The target is the N-terminal domain of the ATP synthase F1 complex delta/epsilon subunit from Eubacteriales, and the binder is a 71-residue minibinder.

Target sequence: MAAYDLVVATPDGELFNGKAQMLTVRGVSGDLAIMALHAPFVTSVKKGECKIIAEDGSVIKAVTDGGLLTVSNDKTVYLTSSFEKVE
Starting binder, the first baseline: EESKEDENNERRAREMIEVLEELFKTSPDEEISEAIKELIKLIKIFLEKGKISEKMIRYFLPQLLFLAKQQ

Backbone model:
Amino acid sequence: MAAYDLVVATPDGELFNGKAQMLTVRGVSGDLAIMALHAPFVTSVKKGECKIIAEDGSVIKAVTDGGLLTVSNDKTVYLTSSFEKVE
Amino acid sequence: EESKEDENNERRAREMIEVLEELFKTSPDEEISEAIKELIKLIKIFLEKGKISEKMIRYFLPQLLFLAKQQ
Repeated sequence: MAAYDLVVATPDGELFNGKAQMLTVRGVSGDLAIMALHAPFVTSVKKGECKIIAEDGSVIKAVTDGGLLTVSNDKTVYLTSSFEKVE
Repeated sequence: EESKEDENNERRAREMIEVLEELFKTSPDEEISEAIKELIKLIKIFLEKGKISEKMIRYFLPQLLFLAKQQ
């Protein structure tokens, strides 16, 4: 699966900065999955589960307090106030 | 001393909030208005919880510019 540049950042720092295959967050109307080549857009994210599939296929699961997700032609940036990794 | 960079970044973040508040007044639709409000909220939280680094400014600025282009 194609990968894209993803940054997930909080006040504590960058919790992810690298290539990802997919980012799943809780959107306004339900779960939202961002994959490569997604059209540019911006949206609010609700508090909930966040899943990242990195380029190498490894999976990172977390709970985030929501925030703002911006998808551009260059990269995707998810800014959130907290990122609590789940085992 | 080492806090000069931190004070500068805090000033830049507060200036971004001011710009975003002005953009909100002329926002073209509800979806953009909500994004502006969310970004303002995030910047305020970042200011409250910790120091804003130069790198964080570089994440806020493109989002602000994206929203400004929607005007």

Every structure and every outcome below is a model's prediction; none of it has been measured in an experiment.

What happens if three helix 2 residues of the binder change together, L39->W + L42->R + K49->Y?

Prediction: the trial is computed to be unfavorable, and the baseline stays. L42 packs on the target's G67, L68, L79 and T80, but R42 holds no steady contact. Y49 likewise loses K49's packing on target P11, while W39 keeps L68 and adds G67. The whole pose shifts too. A likely reason is that a charged arginine suits a greasy patch poorly, though the three edits are not separated.

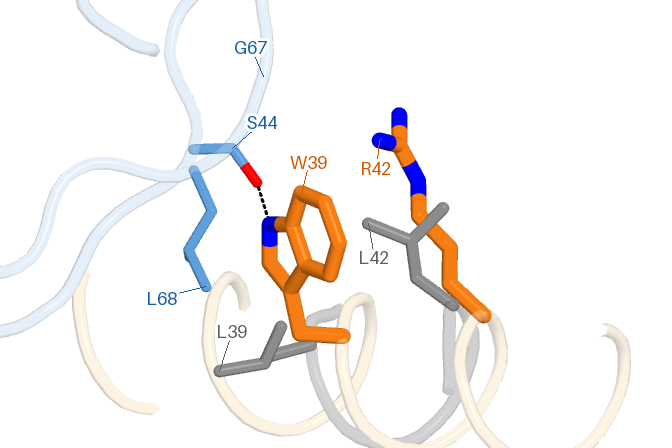
The edits L39->W and L42->R near target S44, G67 and L68, with the old side chains gray, the new ones orange and the target's residues blue. Each close-up shows one of several predicted models, with close polar atoms joined by dashes; only those that persist from model to model count as bonds in the text.

Still on helix 2, what does E34->I + E38->D do?

Prediction: neutral, so the baseline is unchanged. Residue 34 only grazes the target's S44, as glutamate or as isoleucine. E38 packs on target G67 and L68; the shorter D38 gives up that packing and hydrogen-bonds to S44 instead. Perhaps the new polar contact makes up for the lost packing.

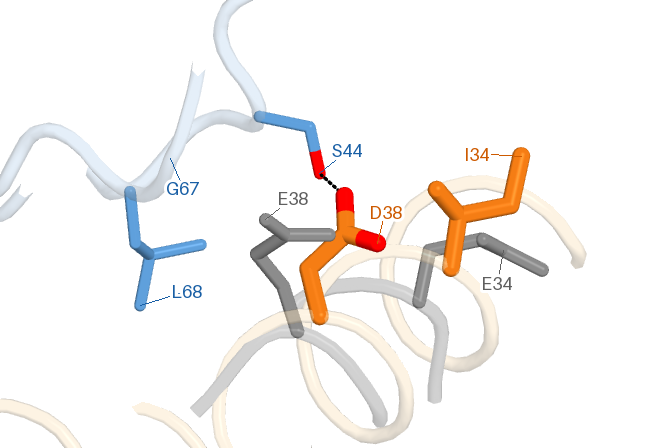
The edits E34->I and E38->D near target S44, G67 and L68.

Suppose two greasy positions on helix 2 become aromatic or change their ring: L39->F + F46->Y. Better, worse or level?

Prediction: level, with predicted affinity about the same and neither edit kept. F39 still packs on target L68. Y46 keeps F46's packing on target T10 and P11, and its side chain adds hydrogen bonds to the backbone of A9 and T80. Binder K49 also gains a salt bridge with target D12, while E38 loses L68. Keeping the aromatic ring at 46 may be what holds this design level.

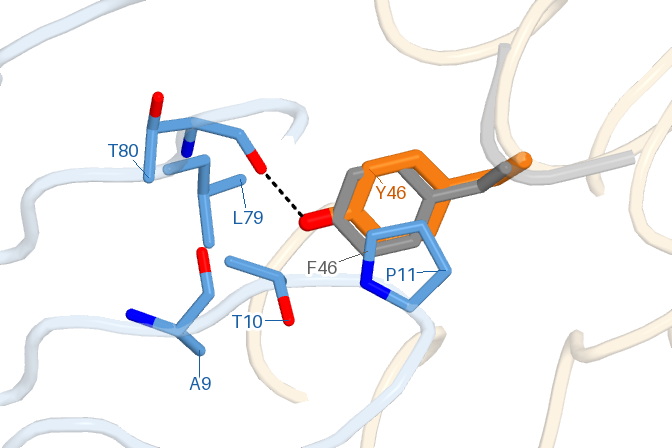
The edit F46->Y near target A9, T10, P11, L79 and T80.

Now take the far end of helix 2, where I45 packs on the target's S81 and both F46 and K49 pack on P11. What follows from I45->F + F46->N + K49->E?

Prediction: strongly deleterious, and the baseline stands. The model finds no placement of this binder that it trusts, so there are no new contacts to read. One inference is that a polar asparagine cannot replace phenylalanine's packing on T10 and P11, but the glutamate also reverses a charge near target D12, and the trial cannot split the two.

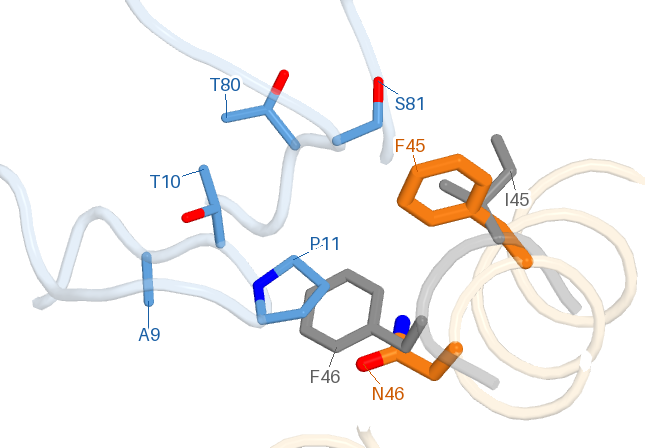
The edits I45->F and F46->N near target A9, T10, P11, T80 and S81.

What of a trio spread along the chain, E30->P + L39->Q + P62->I, with the first two on helix 2 and the last on helix 3?

Prediction: the modelled interaction gets stronger, and all three edits enter the baseline. Position 30 touches nothing before or after, and Q39 packs on target L68 as L39 does. P62 has no steady contact, whereas I62 packs on target V77. Nearby, Q63 trades its hydrogen bond to T70 for bonds to the backbone of L68 and V77, and Y59 gains one to N17. The new greasy contact at 62 may help, but no edit is tested alone.

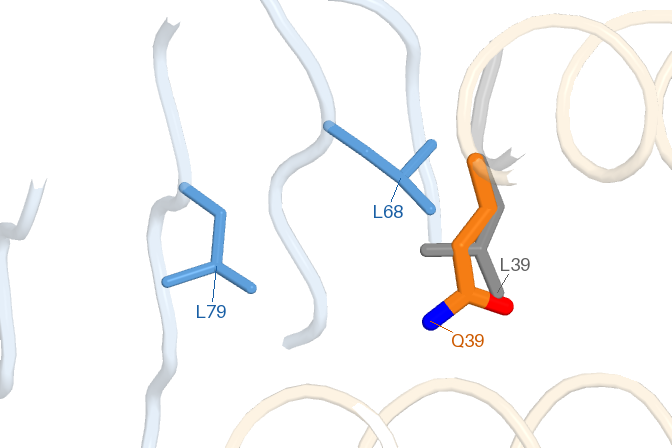
The edit L39->Q near target L68 and L79.

With that baseline, what does helix 3 make of M56->I + F60->W + Q63->V?

Prediction: predicted affinity is lower, and the edits are dropped. I56 and W60 only graze the target where M56 packs on A9 and F60 on L79. V63 loses both of Q63's backbone hydrogen bonds and merely brushes L68, T70, V77 and L79. Binder I62 also lets go of V77. Valine has no polar group to replace glutamine's bonds, which plausibly contributes.

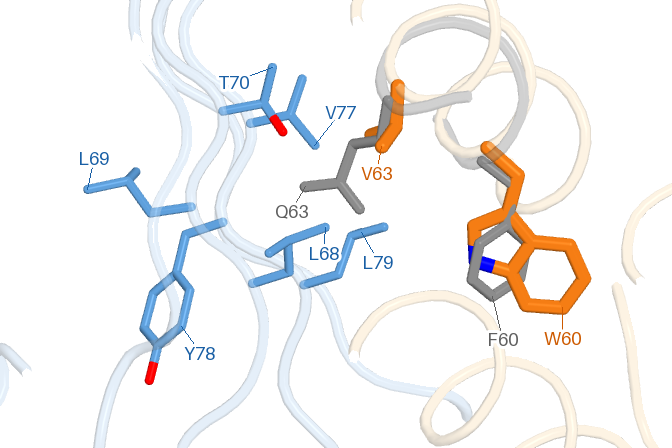
The edits F60->W and Q63->V near target L68, L69, T70, V77, Y78 and L79.

How does helix 3 respond to K55->R + Y59->L + F66->A?

Prediction: neutral, and the baseline holds. R55 keeps the salt bridge with target E14, though it now sits near the like charge of K75. L59 loses Y59's hydrogen bonds to E14 and N17 but still packs on V7 and L79, adding V77. A66 keeps only T70 of the five target residues F66 packs on: P40, F41, V42, T70 and S72. The preserved charge and greasy packing may balance the losses.

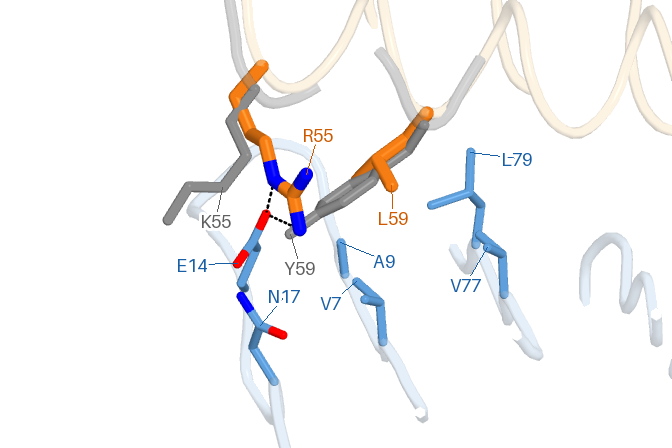
The edits K55->R and Y59->L near target V7, A9, E14, N17, V77 and L79.

Would E38->L on helix 2, joined by M56->Q + Q63->H on helix 3, change the picture?

Prediction: deleterious, with nothing carried forward. L38 keeps target G67 and L68 and adds S44. Q56 swaps its packing on A9 for a hydrogen bond to the backbone of T10. H63 packs where Q63 does, but bonds to T70 rather than to the backbone of L68 and V77. Losing those two bonds may matter more than the greasy gain at 38.

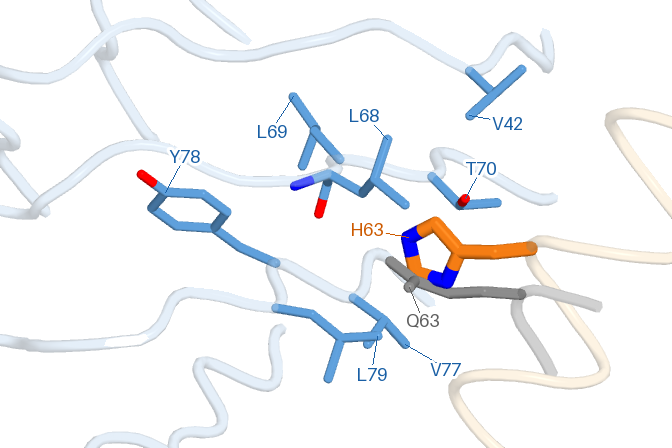
The edit Q63->H near target V42, L68, L69, T70, V77, Y78 and L79.

What if Y59->L + F66->A is tried with K55 left as it is?

Prediction: predicted affinity stays about level, and the baseline is kept. The contacts of L59 and A66 match those seen when R55 was present, so the arginine is not needed for that result. K55 itself loses its salt bridge with target E14 here, while Q70 gains packing on V42. Leucine's greasy contacts with V7, V77 and L79 perhaps offset the lost hydrogen bonds.

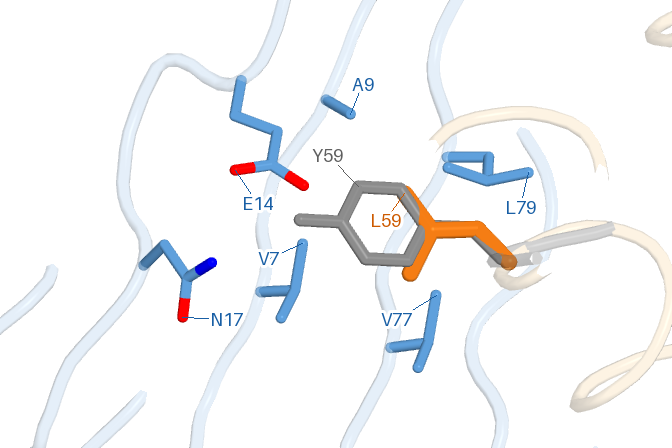
The edit Y59->L near target V7, A9, E14, N17, V77 and L79.

Back on helix 2, what does E38->K + K49->L, a charge reversal and a charge removal, do?

Prediction: computed to be unfavorable, so both edits are set aside. Yet the listed contacts do not move: K38 packs on target G67 and L68 as E38 does, and L49 packs on P11 as K49 does. The contacts therefore do not explain the drop.

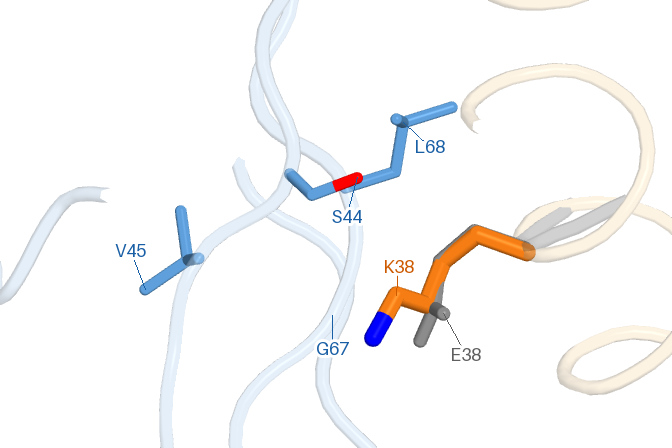
The edit E38->K near target S44, V45, G67 and L68.

What comes of E1->H + F66->A + Q70->A, one edit in the loop at the chain's start and two on helix 3?

Prediction: predicted affinity increases, and all three edits join the baseline. Positions 1 and 70 have no steady target contact before or after. A66 gives up P40, F41, V42 and S72 and keeps T70, while E38 loses L68 and M56 loses A9. The contacts shrink, so they do not explain the gain, and no edit can be credited singly.

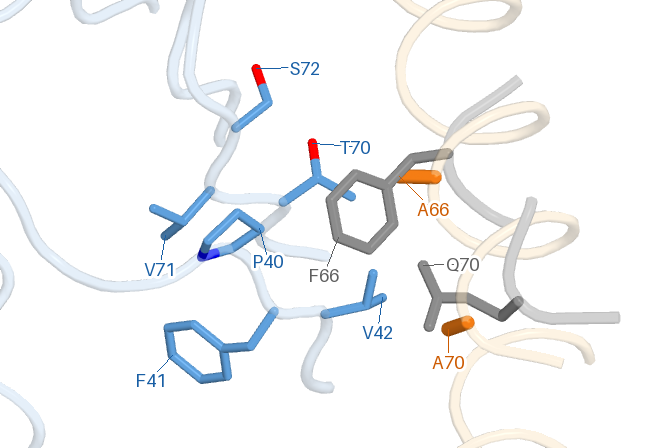
The edits F66->A and Q70->A near target P40, F41, V42, T70, V71 and S72.

Next, F46->V on helix 2 with K55->N + L67->R on helix 3: what should we expect?

Prediction: predicted affinity is much lower, and the baseline remains. V46 keeps target P11 but loses T10. N55 only grazes E14, where K55 forms a salt bridge. R67 barely meets V42, on which L67 packs. A smaller greasy group, a missing charge and a charge set against a greasy residue could each hurt, and their shares are unknown.

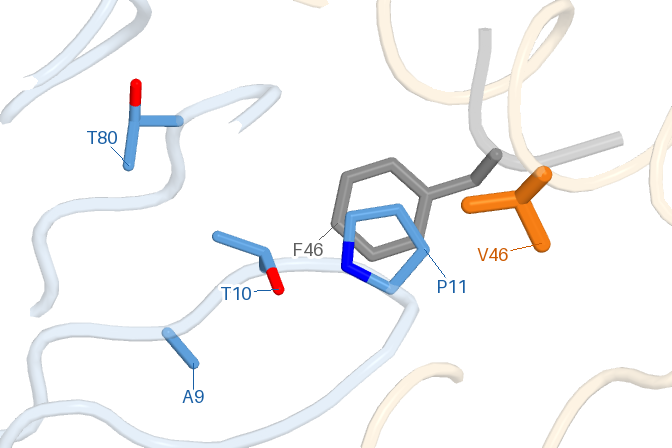
The edit F46->V near target A9, T10, P11 and T80.

And E38->P + F46->Q, both on helix 2?

Prediction: the modelled interaction gets weaker, so neither edit is kept. P38 still packs on target G67. Q46 holds P11 but drops T10. L42 moves from G67 to P11 and S81, and I45 loses S81. Polar glutamine is probably a poorer partner than phenylalanine for this packing, though the proline may also play a part.

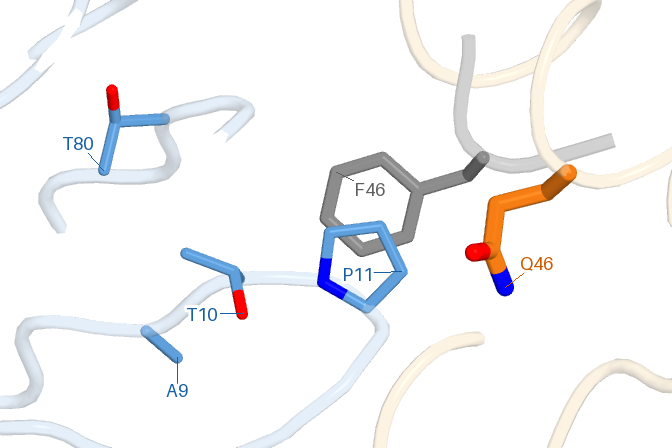
The edit F46->Q near target A9, T10, P11 and T80.

What if Y59->L returns, this time with E21->K on helix 1 and E31->G on helix 2?

Prediction: neutral once more, with the baseline unchanged. Positions 21 and 31 lie away from the target in both designs. L59 keeps Y59's packing on V7, V77 and L79 but loses the hydrogen bonds to E14 and N17. K49 also loses its salt bridge with target D12. The shared greasy packing may be what keeps the design level.

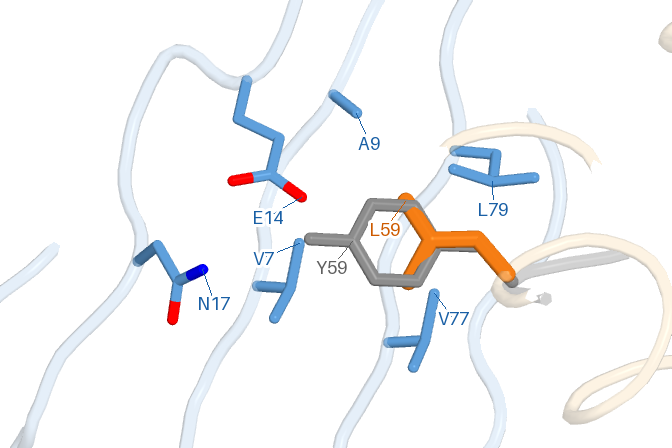
The edit Y59->L near target V7, A9, E14, N17, V77 and L79.

Can helix 2 take F46->L + K49->F, which moves the aromatic ring from one position to the other?

Prediction: deleterious, and the edits are not adopted. L46 packs on target P11 but no longer on T10. F49 packs on P11 and D12, yet the salt bridge K49 makes with D12 is gone. An uncharged ring cannot pair with aspartate, which may be part of the cost.

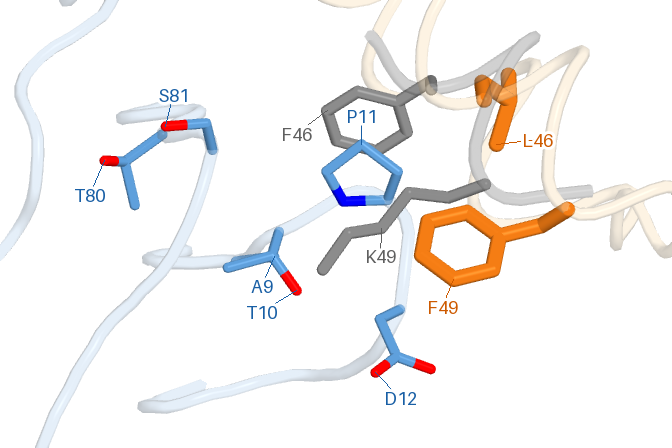
The edits F46->L and K49->F near target A9, T10, P11, D12, T80 and S81.

On helix 3, what does K55->R + Y59->L + I62->E do?

Prediction: neutral, so the baseline carries on. R55 keeps the salt bridge with target E14, again close to K75. L59 packs on V77 and L79, without V7 or the hydrogen bonds. E62 replaces I62's packing on V77 with a salt bridge to K75. That opposite-charge pairing perhaps compensates for the lost greasy contact.

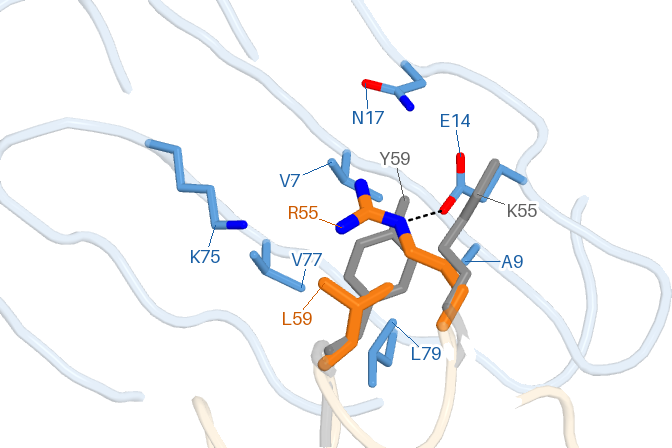
The edits K55->R and Y59->L near target V7, A9, E14, N17, K75, V77 and L79.

Finally for helix 2 and the loop after it, what does Q39->L + I52->V bring?

Prediction: beneficial, and both edits are carried into the baseline. L39 packs on target L68, as Q39 does, and position 52 has no steady contact either way. Binder K51 newly packs on P11. Leucine may suit greasy L68 better than polar glutamine, but the pair is not separated.

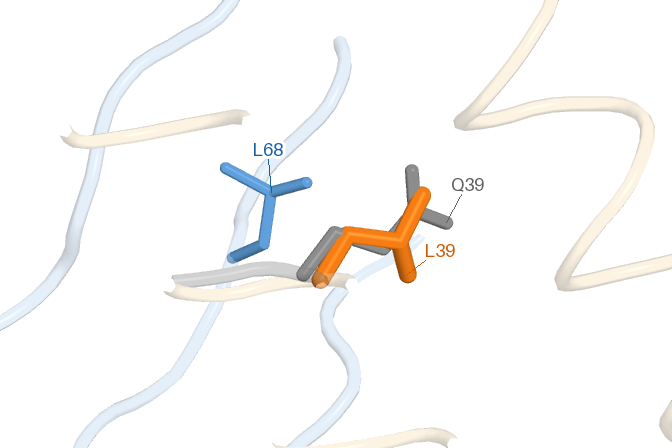
The edit Q39->L near target L68.

That baseline is the overall best, with predicted affinity far higher than the starting design's. It differs from the start by E1->H, E30->P, I52->V, P62->I, F66->A and Q70->A; position 39 is leucine again.

Best design: HESKEDENNERRAREMIEVLEELFKTSPDPEISEAIKELIKLIKIFLEKGKVSEKMIRYFLIQLLALAKAQ

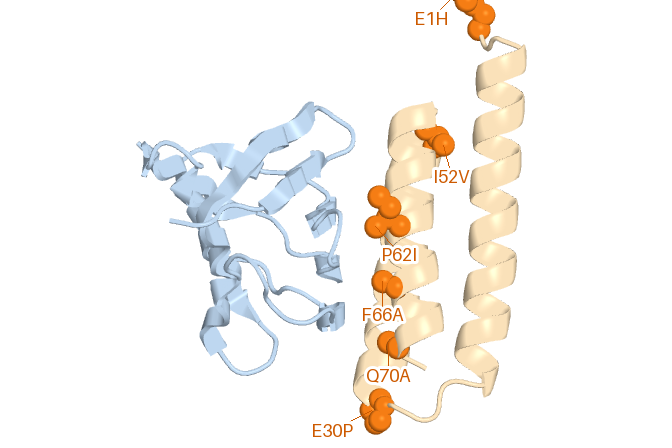
The whole complex, with the target pale blue, the binder pale orange and the side chains that differ from the start as orange spheres.

So what does this target want from a binder? The predictions favor a greasy helix 2 face, with L42 over G67, L79 and T80, and an aromatic ring at 46 against T10 and P11. Tyrosine holds level there, while asparagine, valine, glutamine and leucine appear only in losing sets. K49 is best left alone, since every set that changes it loses, though always in company. Position 39 is more tolerant: leucine, glutamine and phenylalanine all pack on L68.

On helix 3, the predictions favor a positive charge at 55 to meet E14, glutamine at 63 for the backbone of L68 and V77, and leucine at 67 against V42. Position 59 accepts tyrosine or leucine, position 62 takes isoleucine beside V77 or glutamate beside K75, and position 66 does well with a small alanine. What to avoid, with the doubt that grouped edits leave, is a charge at 42 or 67, a polar side chain at 46, and the loss of the positive charge at 55.